The target is a MarR-type helix-turn-helix protein from Pseudomonadota, part of a family of DNA-binding regulators. The site combines a helical surface with nearby loops and is rich in basic and polar side chains.

Target sequence: MRSNVARKQQEPKSASSPASRPYRIEEQVGYLLRRAHQRASAIFQVSIGDPNITPTQYSSMVKLNEYTELSQNLLGRLVGMDKATMQGVVRRLKERGLVDSRPDPGDARRTLLSLTTEGQRLVNKLLINGPAVSRETMKPLTAQEQRQLLDLLSKIA

The starting design is a 64-residue minibinder: MTLQEKMEKFYEKFMALLEDDDDDDDFFDALEEMFGDDFEDLDDAWDAFLDWLRENGYDYYPDY

Predicted structure:
């Protein structure tokens, strides 16, 4: 029947099929992850200590601080970004004077990234607040639930 | 080429660059080569390409 659209708008499909359970978008993991991400991002913006640094920029700077110098592709793999997104992140960090790049002298196909002096100063300042941002994000959870959440998220990330 | 034809050709380059292991392939250099005469600011060219992707049914939402 081609007229389904007009008639069906008033009634749920499951009303006539008691064996099936209604699909609820708010119970889906993708929906919940998006909502949790919005909460985490809002808390990060207020609490990390620089309103102009995004979580992806912060993660990138933290990795560069840990490893001193990384290829752009390796940084992207470590923080979970594709190559085009990573170039956009790097471009923005370079515009703020936080990151430098240079060709790898041992392999011209590689671009090496490092923090500038200002980048190092900024990331060290932000790291003081990093644990507090995580605690506030997970504040509705008990300590056991927080450990379980981190473990479970790590399994699907 | 028309702007539409440039968008389609750039999409092929974009996908190839995403699959490539090489860091020296710069998406913004490729943007300038393709669109340098169409936009004054490469950020505007990039945003137009992202809009084109979404209009053509490709899900791509970079998080900077």

All structures and effects on binding here are computed predictions, not measurements. Mutations always refer to the binder.

## Trial 1

Is D26N+D43F+Y60D predicted to be harmful or helpful? Very harmful, apparently, and no reliable complex emerges. Binder Asp26 only grazes the target, but Asp43 forms a salt bridge with target Arg91, and Tyr60 hydrogen-bonds to target Asp82 and Thr85. Phenylalanine cannot keep that bridge, and Asp60 may repel Asp82. The starting design stays.

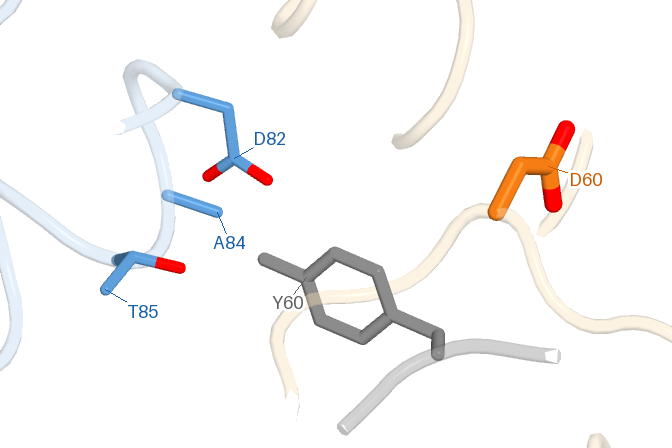
Y60D overlaid on the earlier pose, with the old side chain gray, the new one orange, and target Asp82, Ala84 and Thr85 blue. Only one of the repeated predictions is pictured each time, with dashes for its possible hydrogen bonds; the description keeps to bonds found in a majority of the models.

## Trial 2

Does D26N+F27V make the modelled binder stickier than the starting design? Yes, stickier, and both mutations are kept. Binder Val27 loses phenylalanine's packing against target Lys83 but still meets Ala84 and Gln87, while Asn26 remains peripheral. Binder Asp24 gains contacts with target Arg110 and Thr111, so the acidic loop may settle more favorably.

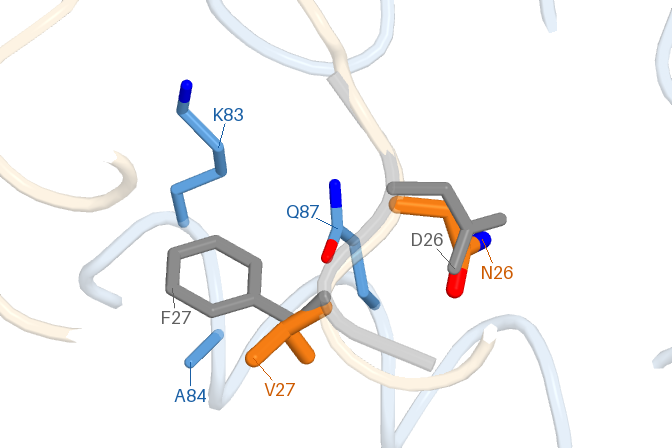
F27V and D26N beside target Lys83, Ala84 and Gln87.

## Trial 3

Should we expect D24E+L42M+D63V to leave binding intact, or change it? Change it, much for the worse, with no dependable pose. Binder Asp24 fits against target Gln72 and Arg110, where a longer side chain may be awkward. Binder Asp63 rests on target Thr56, and Leu42 hardly reaches Arg91. Any of the three could contribute.

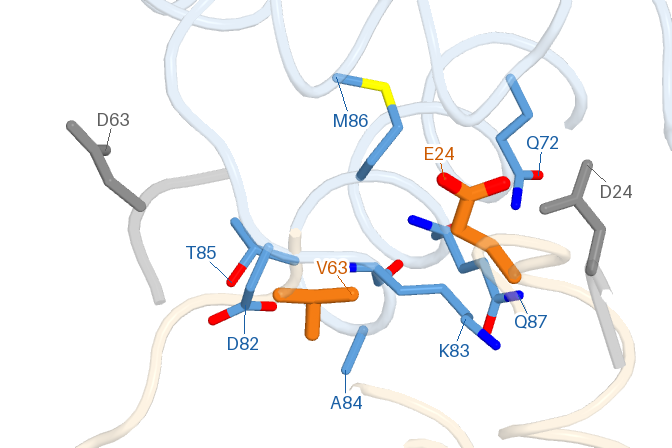
D24E and D63V overlaid on the earlier pose, with target Gln72 and Asp82 through Gln87.

## Trial 4

Would D22L+D43L outcompete the best design so far? No, it is predicted to lose badly, with no clear placement. Binder Asp22 only brushes target Arg109 and Arg110. Leucine at 43 removes a like charge near target Glu95 but also sacrifices the Arg91 salt bridge, plausibly a poor trade.

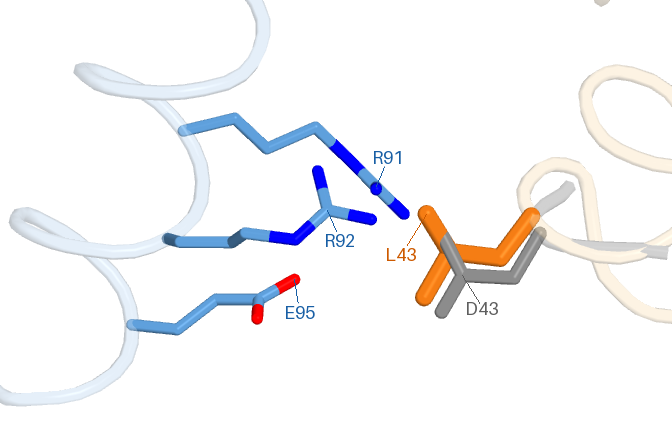
D43L overlaid on the earlier pose, near target Arg91, Arg92 and Glu95.

## Trial 5

Is the computed effect of V27R+D63E on affinity enhancing, neutral or detrimental? Strongly detrimental, and the pose becomes uncertain. Binder Val27 sits against target Ala84 and Gln87, where a long, positive arginine may be unwelcome so near Lys83. Glu63 also lengthens the side chain resting on target Thr56.

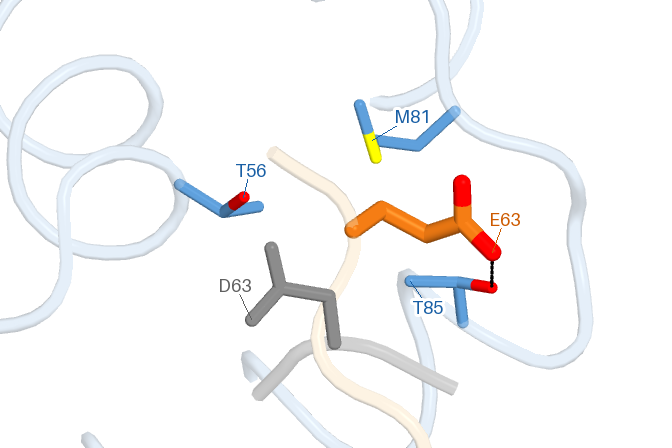
D63E with target Thr56, Met81 and Thr85.

## Trial 6

Does F14I+D20H look harmful or helpful? Very harmful in the prediction, which settles on no reliable complex. Binder Phe14 packs against target Ala84, which the shorter isoleucine might not reach. Binder Asp20 bonds to target Lys83 through its backbone, so that contact alone says little about histidine.

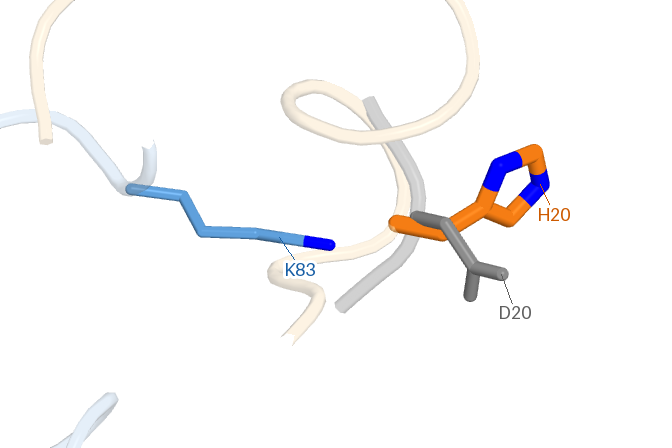
D20H overlaid on the earlier pose, beside target Lys83.

## Trial 7

Is N26D+D43W+Y64F expected to make the binder stickier? No, far less sticky, with no trustworthy pose. Tryptophan forfeits the salt bridge to target Arg91, and position 26 regains its charge. Binder Tyr64 lies against target Thr85, Gly88, Val89 and Arg92; phenylalanine keeps the ring, making the lost bridge the more obvious suspect.

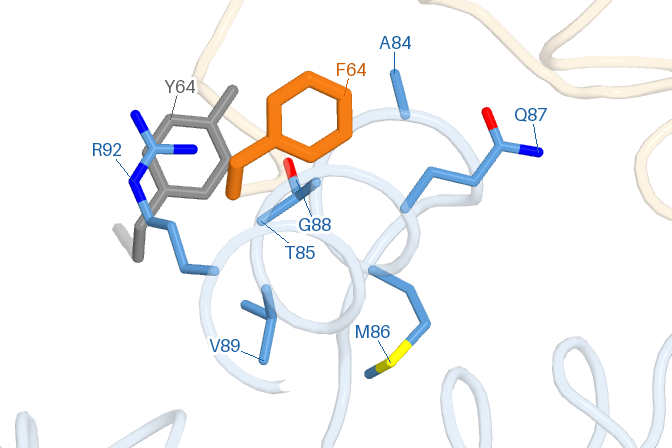
Y64F overlaid on the earlier pose, with target Ala84 through Val89 and Arg92.

## Trial 8

Should we expect D24L+D43Y to preserve binding, or alter it? Alter it, greatly for the worse, leaving the complex unresolved. Leucine puts a greasy group where binder Asp24 hydrogen-bonds to the backbone of target Thr111, and tyrosine cannot replace Asp43's charge pairing with target Arg91. Either loss could matter.

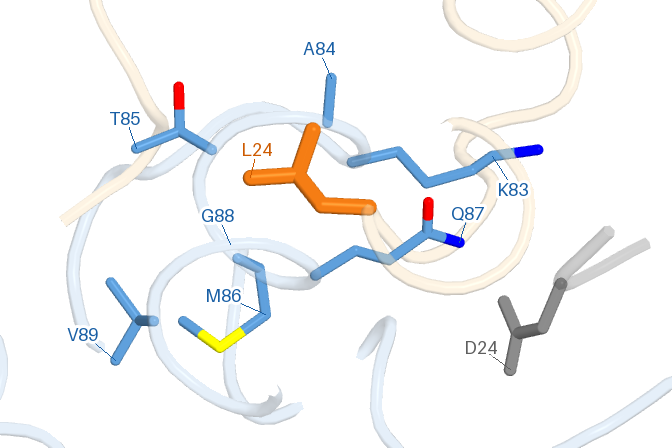
D24L overlaid on the earlier pose, with target Lys83 through Val89.

## Trial 9

Would D43E+Y60L+Y64H outcompete the best design so far? No, it is predicted to fall far behind, without a credible pose. Position 43 stays acidic, but leucine cannot make binder Tyr60's hydrogen bonds to target Asp82 and Thr85. Histidine also offers a smaller ring to the target patch around Gly88 and Val89.

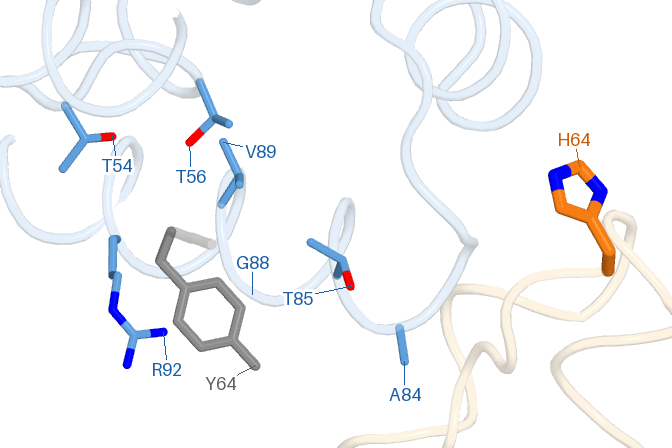
Y64H overlaid on the earlier pose, near target Thr85, Gly88, Val89 and Arg92.

## Trial 10

How does D20S+D25L+D47E affect predicted affinity? It enhances it, and all three mutations carry forward. Binder Ser20 and Leu25 keep their backbone hydrogen bonds to target Lys83 and Gln87, while position 47 has no lasting contact. Binder Leu17 and Asp22 gain contacts with target Lys83, though others disappear. Thinning the loop's crowded negative charge may help.

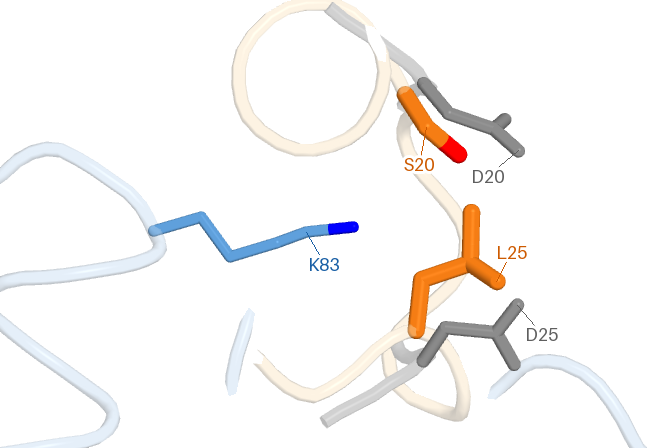
D25L and D20S with target Lys83.

## Trial 11

Is L17I+D24N predicted to harm or help? Help, apparently, and this becomes the best design so far. Binder Ile17 adds a backbone hydrogen bond to its packing on target Lys83. Asp24 has become only loosely engaged, whereas Asn24 bonds to the backbone of target Ala108. Binder Asp21 also gains salt bridges with target Arg109 and Arg110. Unlike glutamate or leucine, asparagine keeps both aspartate's size and a polar end, which may suit this spot.

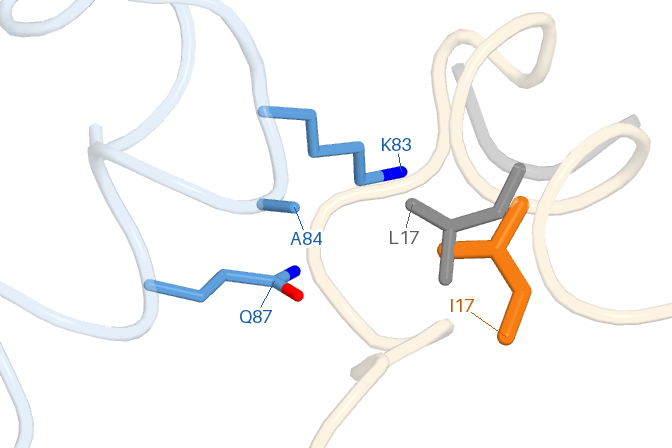
L17I beside target Lys83, Ala84 and Gln87.

## Trial 12

Does D21K+D43S make the modelled binder stickier? No, much less sticky. Binder Asp21's links to target Asn73, Arg109 and Arg110 give way to glancing lysine contacts. Ser43 likewise loses Asp43's salt bridges, which by now reach both target Arg91 and Arg92. Losing charge pairing at two arginine patches probably explains the drop.

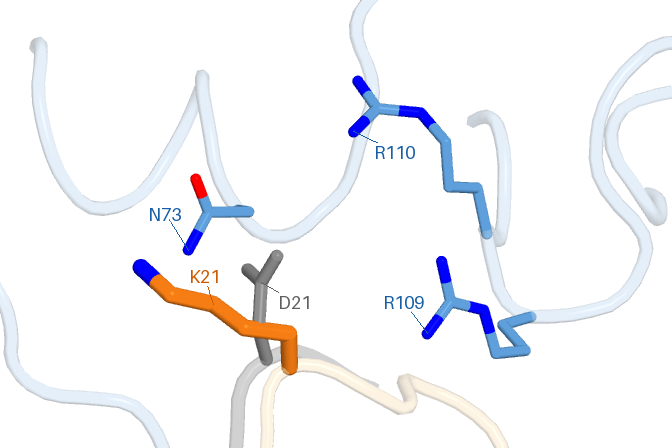
D21K with target Asn73, Arg109 and Arg110.

## Trial 13

Should we expect F14I+D23M to leave binding intact? No, it changes sharply for the worse, and no firm pose is found. Binder Asp23 hydrogen-bonds to the backbone of target Asn73 and Thr111 and pairs with Arg110, roles that methionine cannot fill. F14I, also present in trial 6, may share the blame.

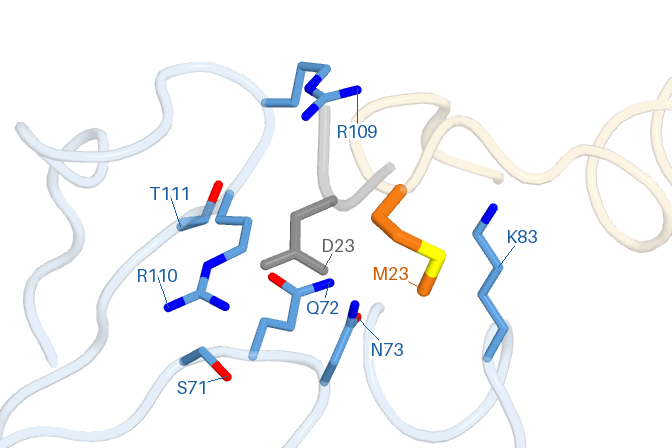
D23M among target Gln72, Asn73, Arg109, Arg110 and Thr111.

## Trial 14

Would D23S+F28Y outcompete the best design so far? No, it is predicted to lose heavily. Binder Ser23 keeps its backbone bond to target Arg109 but loses aspartate's side-chain hydrogen bonds and salt bridge. Neighboring Asp21 loses its own Arg109 bridge. Binder Tyr28 packs on target Gln87, Gly88 and Arg91 as phenylalanine does, pointing toward D23S as the larger problem.

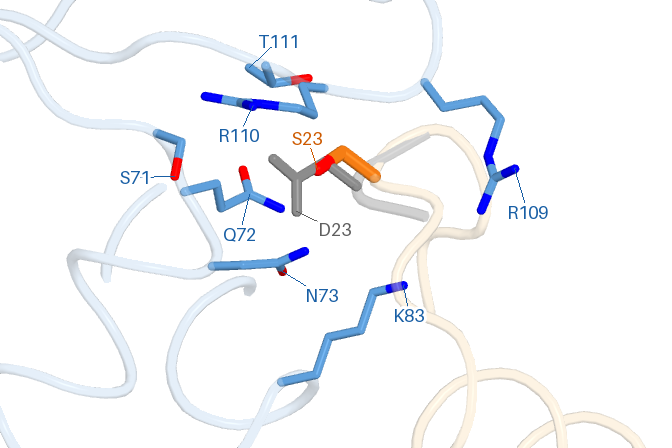
D23S among target Gln72, Asn73, Arg109, Arg110 and Thr111.

## Trial 15

Is L25F+F28Y+D63G enhancing, neutral or detrimental for computed affinity? Detrimental. Binder Phe25 adds a backbone bond to target Lys83, and Tyr28 preserves the existing packing. Gly63, however, leaves target Thr56 for a backbone bond to Thr85, and binder Pro62 loses its packing on Thr85. A more flexible tail may be the cost.

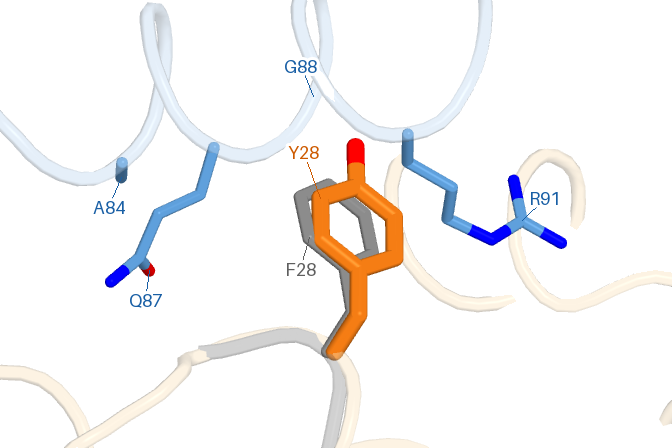
F28Y against target Ala84, Gln87, Gly88 and Arg91.

## Trial 16

Does D22Q+N26D appear harmful or helpful? Very harmful, according to the prediction. Locally, little changes: binder Gln22 keeps the backbone bond to target Lys83 and adds packing on Arg109, while Asp26 still touches Gln87. Yet binder Asp21 loses its salt bridges to target Arg109 and Arg110, suggesting that these mutations disturb how the loop presents it.

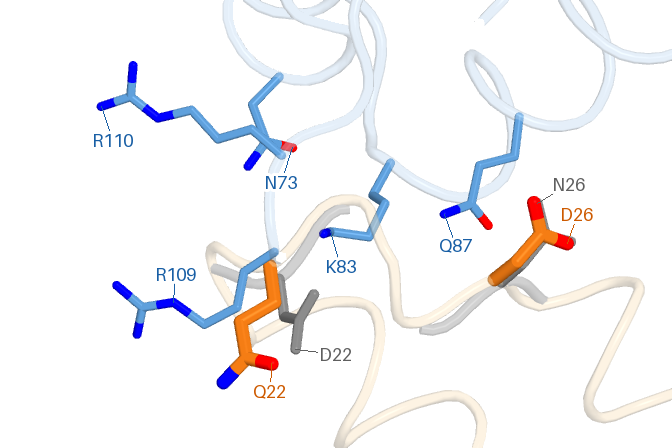
D22Q and N26D with target Asn73, Lys83, Gln87, Arg109 and Arg110.

## What this target wants

The best design overall comes from trial 11 and carries L17I+D20S+D24N+D25L+D26N+F27V+D47E. It is predicted to bind far better than the start, with a confidently modelled interface.

Final sequence: MTLQEKMEKFYEKFMAILESDDDNLNVFDALEEMFGDDFEDLDDAWEAFLDWLRENGYDYYPDY

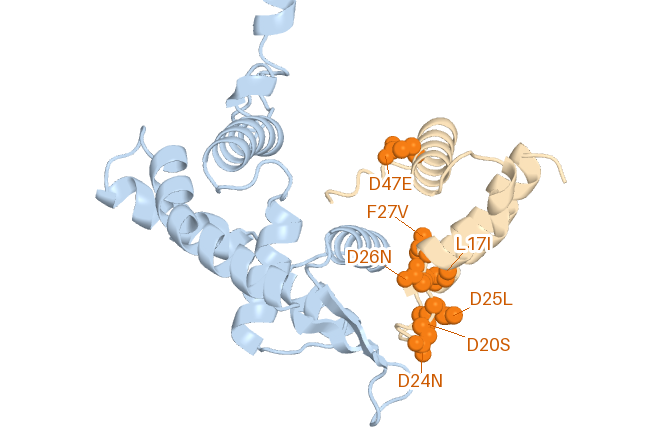
The final complex, with the target pale blue, the binder pale orange, and side chains that differ from the start as orange spheres.

Every trial combines mutations, so individual preferences are inferences. The predictions favor well-placed negative charge: binder Asp21 and Asp23 facing target Asn73, Arg109 and Arg110, and Asp43 facing target Arg91 and Arg92. Binder Asp22 also seems worth keeping, while the surrounding loop does well with neutral Ser20, Asn24, Leu25 and Asn26.

Along the target helix, the predictions favor hydrophobic packing: binder Phe14, Leu18 and Val27 on target Ala84, Ile17 on Lys83, and Phe28 over Gly88. The binder's tail is best left intact, with Tyr60 bonding to target Asp82 and Thr85, Asp63 against Thr56, and Tyr64 covering Gly88 and Val89.

The changes to avoid, on these predictions, are replacing the salt-bridging aspartates, putting positive charge at binder positions 21 or 27, and swapping out Phe14 or the tail's tyrosines.